# A nanobody against ribosomal protein bL27m

Let's begin with a 114-residue nanobody and how it sits on its target, large ribosomal subunit protein bL27m. Every structure here is a model, and computation alone decides whether a change strengthens, weakens or preserves binding.

The target sequence: MATKKSGGSSRNGRDSKGRRLGVKLFGGEYATIGSIIVRQRGTKILPYKNVGLGRDHTIFALKEGIVSYYKDKTKTYVSIV

The starting nanobody: QVQLVESGGGLVQAGGSLRLSCAASGSIADANLAGWYRQAPGKQRELVAAIYWNGRLLYADSVKGRFTLSRDNAKNTVYLQMNSLKPEDTAVYYCNVILEDSYWGQGTQVTVSS

Here is the predicted structure of the unmutated complex.
Amino acid sequence: MATKKSGGSSRNGRDSKGRRLGVKLFGGEYATIGSIIVRQRGTKILPYKNVGLGRDHTIFALKEGIVSYYKDKTKTYVSIV
Amino acid sequence: QVQLVESGGGLVQAGGSLRLSCAASGSIADANLAGWYRQAPGKQRELVAAIYWNGRLLYADSVKGRFTLSRDNAKNTVYLQMNSLKPEDTAVYYCNVILEDSYWGQGTQVTVSS
């Protein structure tokens, strides 16, 4: 019978290459072309203007400019302005 | 770490054609995006053409119908076929590949004389 409980050994939410999920550039920050704006597991944040969406749901800049987030009812979008 | 080497630039008369190549030192099959940007003197670097990992193509309006982007994953190479060249296409052309980071080539000059 297993009596040991090791709940404290759980992993971070990331599982490869030491990258961490999350917003990497916040609203008002400057992005260069190719900058990683968001790393995410799904599409919690959606690409809008001047950004691309990668295979792993990473959002990256297609143009140099200022990062801008917009949230409607239930969805958040990101653009480069 | 991926290194990108552009080739195929040069001087050409208006109406002519050039084919740019970008050879990567490693696999680009998993690249989120691969393609070309250009920068003319005094202007901001702009997207010319790019291809997503799933094969979706993206072109600047100013080159649509004249330029064709293609990718050869076996050779880790991205090509830009530039037809019907105009003096306005004169710029340094940069290869860009977005993997875990963004990688750039050093640029190749394209000059279109009238």
């Amino acid at each position: 019978m297993a009596t040991k409980k090791s709940g404290g050994s759980s992993r971070n939410g990331r599982d490869s290459k030491g990258r961490r999920l999350g917003v990497k550039l916040f609203g008002g920050e400057y992005a260069t072309i190719g900058s990683i704006i968001v790393r995410q597991r799904g599409t919690k944040i959606l690409p809008y203007k001047n950004v691309g969406l990668g295979r792993d749901h990473t959002i990256f800049a297609l143009k140099e400019g200022i990062v801008s987030y917009y949230k409607d009812k239930t969805k958040t979008y990101v653009s480069i302005v | 770490q991926v290194q990108l080497v552009e080739s195929g630039g040069g001087l050409v008369q208006a109406g002519g054609s050039l084919r740019l190549s970008c050879a990567a030192s490693g696999s680009i099959a998993d690249a989120n995006l691969a393609g070309w940007y250009r920068q003319a003197p005094g202007k901001q670097r702009e997207l010319v053409a790019a291809i997503y990992w799933n094969g979706r193509l993206l072109y600047a309006d100013s080159v649509k119908g004249r330029f064709t982007l293609s990718r050869d994953n076996a050779k880790n190479t991205v090509y830009l076929q530039m037809n019907s060249l105009k003096p306005e296409d004169t710029a340094v052309y940069y290869c860009n590949v977005i993997l875990e980071d963004s990688y750039w080539g050093q640029g190749t000059q394209v000059t279109v004389s009238s």

Numbering runs sequentially along each chain, with no antibody scheme. In the nanobody's CDR1, D30 forms a salt bridge with target R55, N32 lies against target G54 and F60 while hydrogen-bonding to the R55 backbone, and L33 also touches F60. In CDR2, Y52 rests on target G52 and W53 on target R55.

From CDR3, I98 covers target G34 and F60, S102 meets target G34, and the E100 backbone hydrogen-bonds to target R39. Framework residues Y37, R45 and W104 surround target I33, with Y37 also bonding to the backbone of target L62.

Each trial mutates the best nanobody so far, which I'll call the template.

## Y52N

For Y52N, the predicted effect on binding is unfavorable. Tyrosine rests on target G52, while the smaller, polar asparagine finds no steady partner. Elsewhere, W53 gains a hydrogen bond to the backbone of target L53, and E100 loses its bond to target R39.

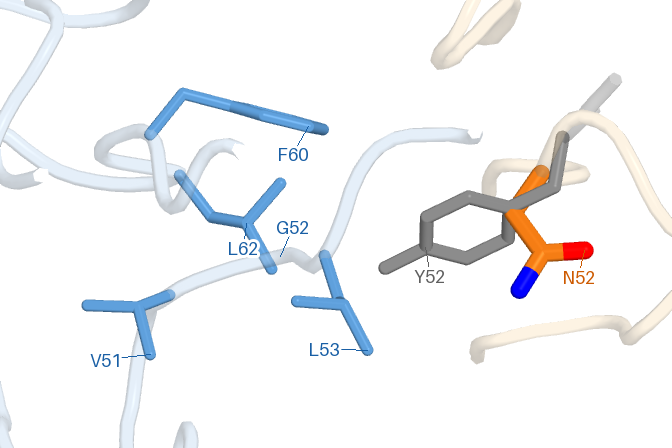
Y52N near target G52, F60 and L62, with the old side chain gray, the new one orange and target residues blue. Dashes in these pictures mark polar contacts in a single prediction; the text goes by what most predictions agree on, which may be fewer bonds.

## N32A and I98V

N32A with I98V is a large predicted loss, leaving no reliable pose. Both mutations shorten side chains that touch target F60, so thinner packing is a plausible cause, though I can't separate the two.

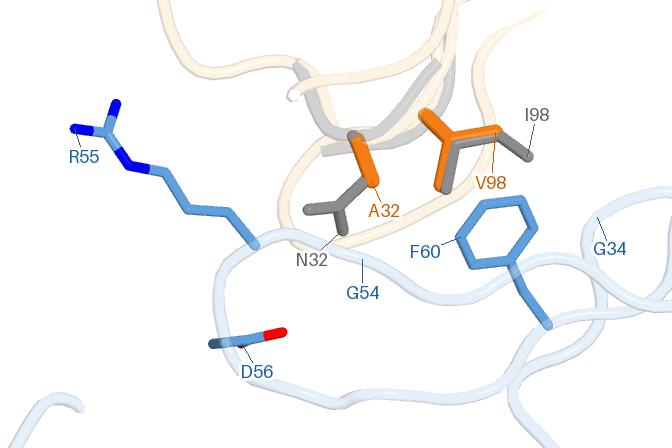
N32A and I98V laid onto the template's pose, near target G34, G54 and F60.

## N32F and L33F

The bottom line on N32F with L33F is much poorer predicted binding. The model cannot place this variant with confidence. Two new rings may crowd target F60, which both original residues already reach.

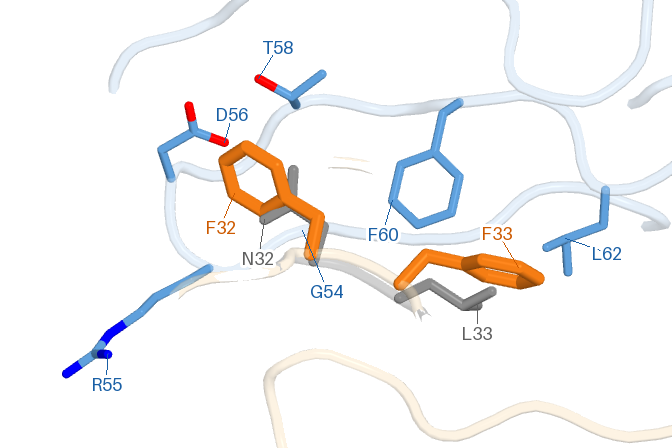
N32F and L33F laid onto the template's pose, near target G54, F60 and L62.

## Y52F and L58Q

In a word, the prediction for Y52F with L58Q is better. Without its hydroxyl, the ring moves from target G52 onto F60 and L62, hydrophobic partners that should suit it. Binder residue 58 only grazes target L62, before and after. The W53 and E100 hydrogen bonds change just as with Y52N, so they hardly explain the gain. I suspect the ring, but the mutations come together, and both enter the template.

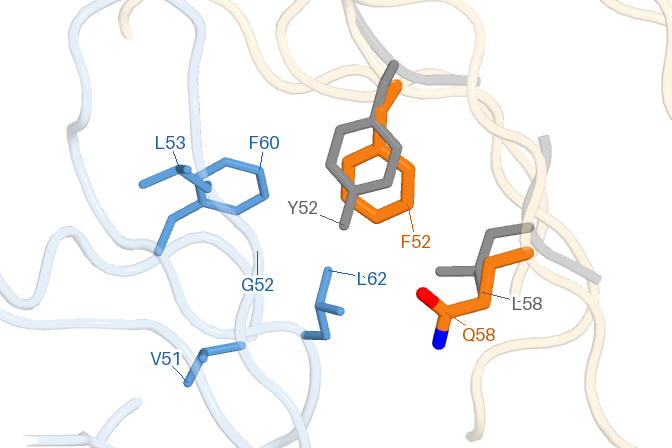
Y52F and L58Q, with target G52, F60 and L62.

## F52V

With F52V, predicted binding falls sharply, and no convincing pose emerges. Valine is hydrophobic too, but probably too short to replace the ring against target F60 and L62.

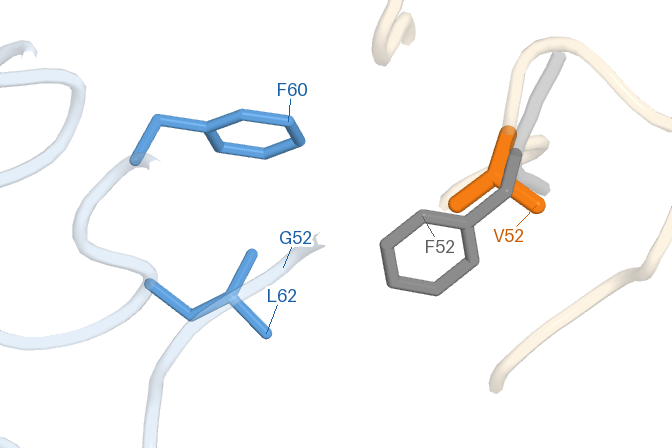
F52V near target G52, F60 and L62.

## S102T

S102T looks favorable in the model. In this template serine only brushes target I33 and G34, and threonine does the same. Framework Q44 gains a hydrogen bond to the backbone of target E64, but the local contacts don't explain the improvement. We carry T102 forward.

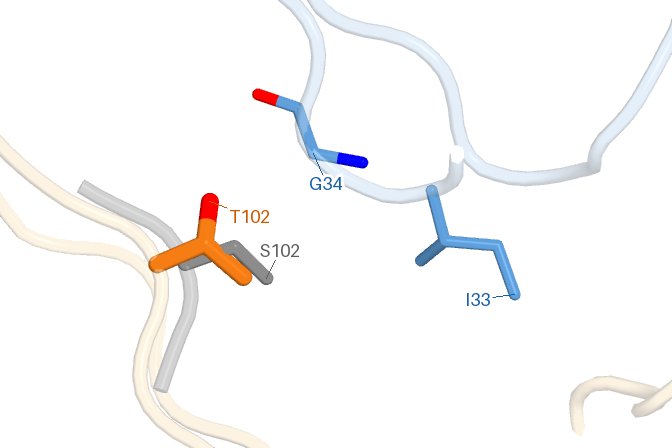
S102T beside target I33 and G34.

## D30G, N32I, L33G and F52V

Together, D30G, N32I, L33G and F52V are a heavy computed loss, with no trustworthy pose. They remove the charge paired with target R55 and alter three side chains around target F60. F52V is very costly alone, so we learn little about the others.

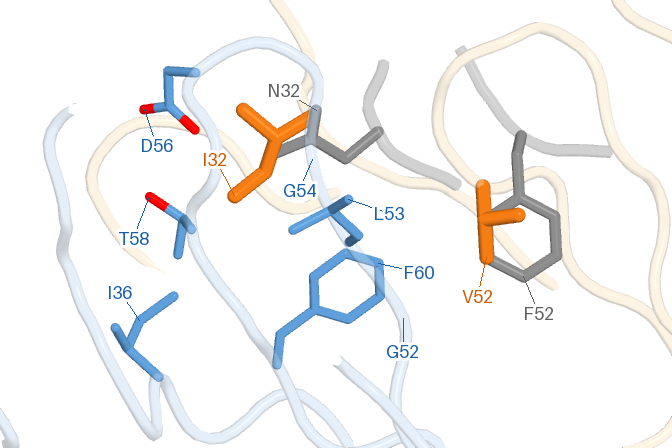
N32I and F52V near target G52, G54 and F60.

## N96E and I98V

N96E with I98V comes down to far weaker predicted binding. Valine still touches target F60, but binder F52 no longer does. Glutamate, like the asparagine before it, skims target I33, and now G34 too. A charge beside this nonpolar surface may hurt, as may the looser packing.

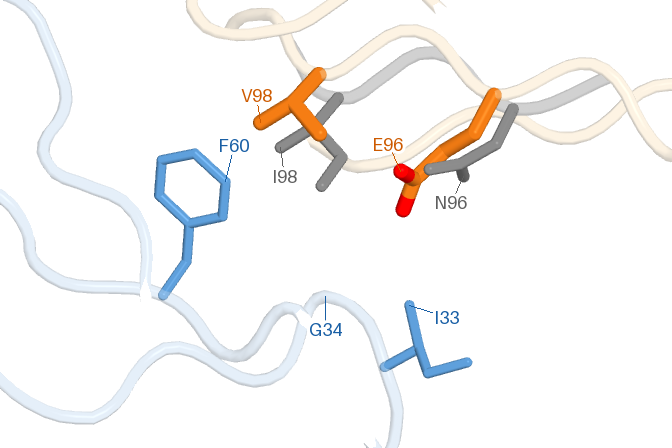
I98V and N96E near target I33, G34 and F60.

## L33F, N96I, I98L and E100W

I'd sum up L33F, N96I, I98L and E100W as much worse in the prediction. Binder F33 and L98 keep target F60 and add L62 and G34 respectively, while I96 remains marginal. Tryptophan lies against target R19 and R39, with a backbone bond to R39, but gives up the salt bridge E100 makes to R19 in this template. Binder Q44 also loses its bond. Added packing apparently doesn't cover these costs.

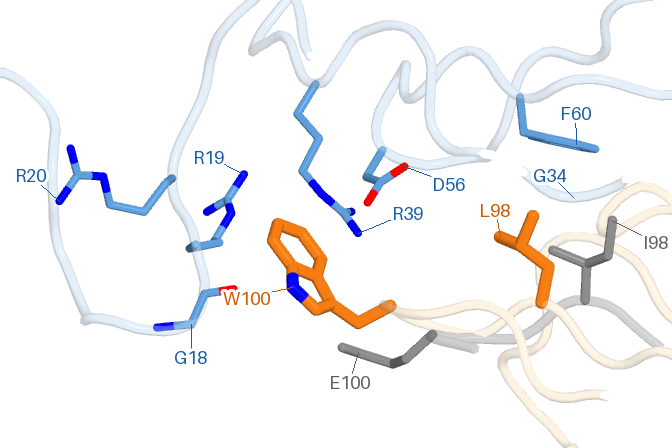
E100W and I98L near target R19, R39, G34 and F60.

## A29S

For A29S, computed binding is essentially unchanged. Neither side chain makes steady contact with the target, and the template keeps alanine.

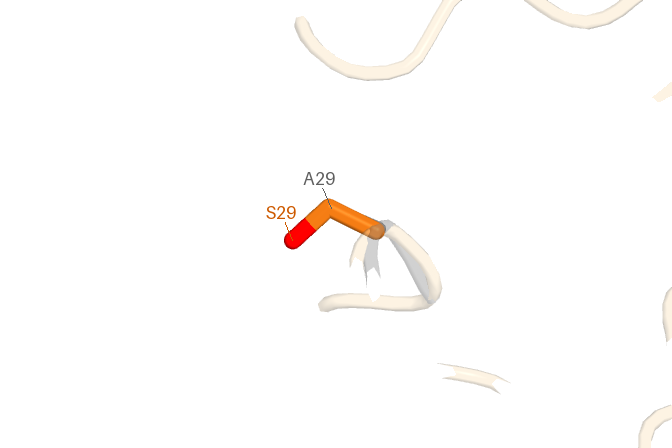
A29S, with no target residue close enough to draw.

## W53Y and N96H

The model reads W53Y with N96H as unfavorable. Tyrosine lies along target L53, G54 and R55 but lacks tryptophan's hydrogen bond to the L53 backbone. Histidine sits more firmly on target I33 than asparagine does. The missing bond may matter, though neither mutation is tested alone.

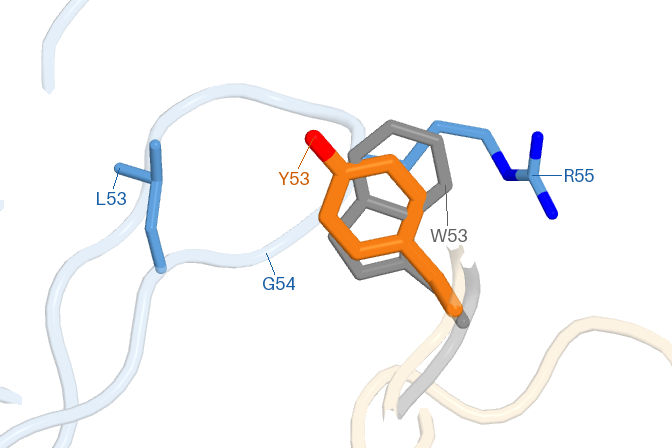
W53Y alongside target L53, G54 and R55.

## F52N and T102N

F52N with T102N is a predicted loss. N102 improves on threonine's light touch, bonding to the backbone of target I33 and resting on G34. But N52 abandons target F60 and L62, and that lost packing probably outweighs the new bond.

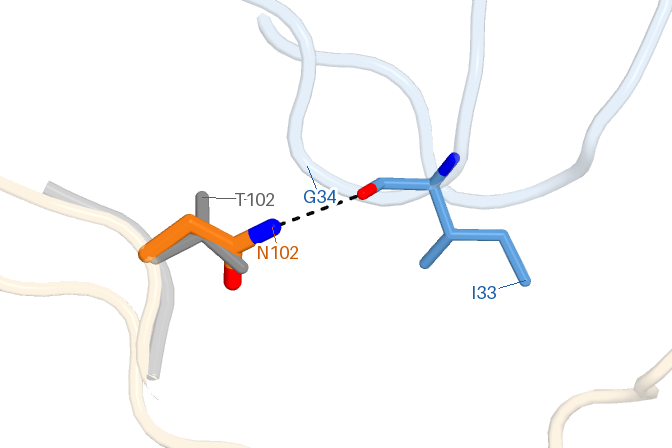
T102N near target I33 and G34, with the old binder laid onto the new pose.

## L33I and T102P

The upshot of L33I with T102P is poorer modelled binding. Binder residue 33 shifts from target F60 to L62, and binder F52 loses F60 too. Proline settles against target G34, which threonine only grazes. Uncovering F60 is my likeliest explanation.

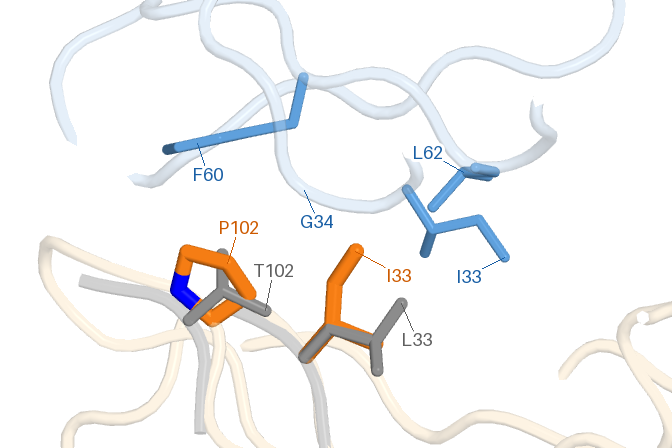
L33I and T102P near target I33, G34, F60 and L62.

## A29S, N54D, N96S and L99E

My word for A29S, N54D, N96S and L99E is better, as predicted binding goes. Yet none of the new side chains steadily touches the target. Residue 96 gives up its slight contact with target I33, and binder I98 regains target G34. Two extra acids might suit this positively charged target at a distance, but the contacts don't settle it. All four join the template.

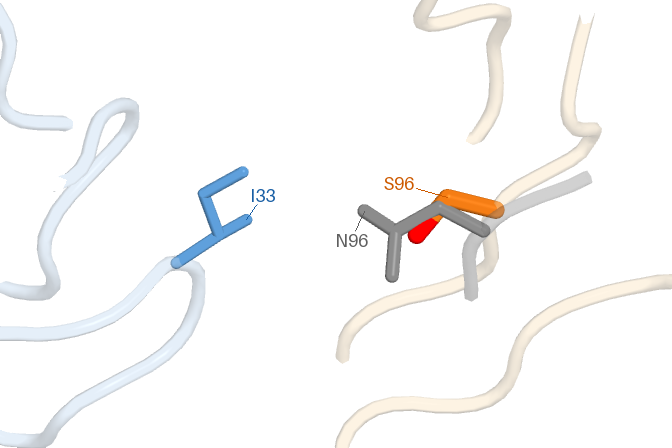
N96S near target I33.

## N32Y and I98L

With N32Y and I98L, expected binding decreases. Tyrosine keeps target G54 and F60, adds D56 and T58, and trades the hydrogen bond to the R55 backbone for one to D56. Leucine adds target I33 to G34 and F60, and binder E100 now leans on target R19. The original backbone bond or isoleucine's shape may be worth more than these additions.

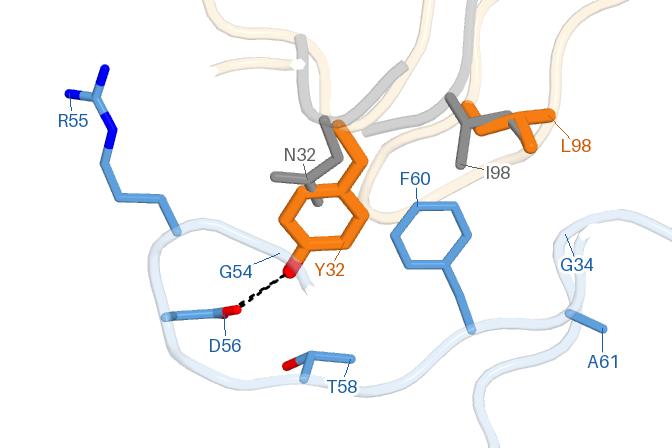
N32Y and I98L near target G34, R55, D56 and F60.

## E100D

E100D has no appreciable predicted effect. Both acids form salt bridges with target R19 and R39. The shorter aspartate also rests against R19 and avoids the like charge of target D56, with no clear benefit. The template keeps glutamate.

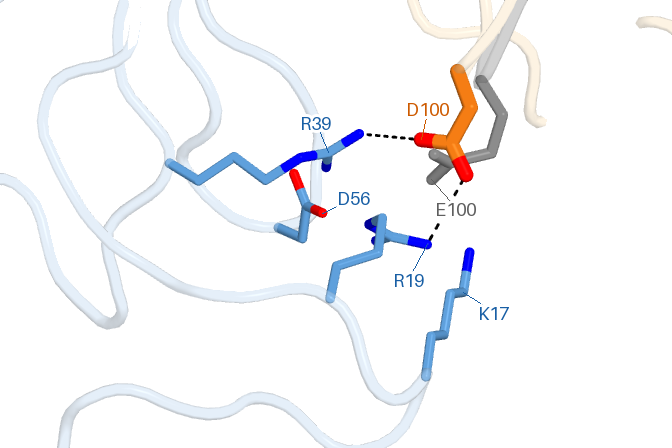
E100D among target R19, R39 and D56.

## D30Y, L33S, F52L and I98D

D30Y, L33S, F52L and I98D add up to a large predicted loss, without a credible pose. The charge facing target R55 goes, and around target F60 a ring is removed and two hydrophobic side chains turn polar. Any of these could contribute.

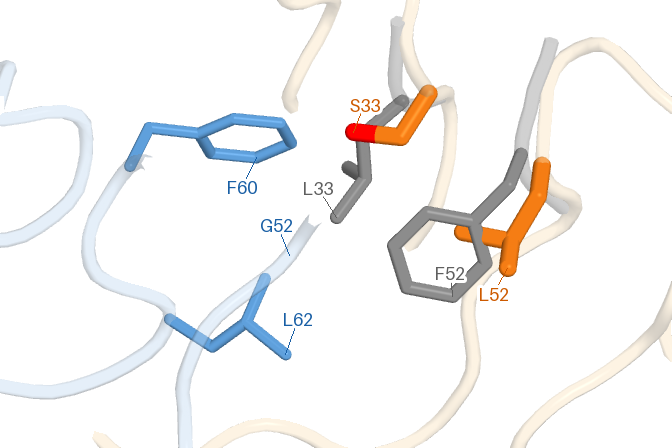
F52L and L33S laid onto the template's pose, near target G52, F60 and L62.

## What this target wants

The best design carries A29S, Y52F, N54D, L58Q, N96S, L99E and S102T. It is predicted to bind far better than the start, with a confidently modelled interface.

Its sequence: QVQLVESGGGLVQAGGSLRLSCAASGSISDANLAGWYRQAPGKQRELVAAIFWDGRLQYADSVKGRFTLSRDNAKNTVYLQMNSLKPEDTAVYYCSVIEEDTYWGQGTQVTVSS

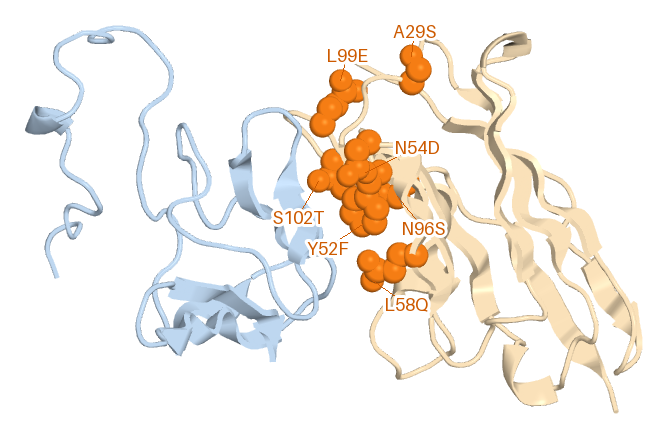
The final complex, with the target pale blue, the binder pale orange and side chains that differ from the start as orange spheres.

The predictions favor a close hydrophobic fit around target F60, supplied by binder L33, F52 and I98, with the phenylalanine also reaching target L62. Beside them, they favor the compact, polar N32 and the aromatic W53, each hydrogen-bonding to target backbone. Framework Y37, R45 and W104 cover target I33, though none is varied here.

Acids face the target's arginines: D30 pairs with R55, and glutamate or aspartate at binder position 100 pairs with R19 and R39. At the edge, threonine is preferred to serine at 102, and position 29 accepts alanine or serine.

The predictions discourage small or polar side chains at binder position 52. Every variant altering 32, 33 or 98 also fares worse, though always with several mutations at once. Above all, they argue against loosening the fit around target F60, or adding bulk simply to make more contacts.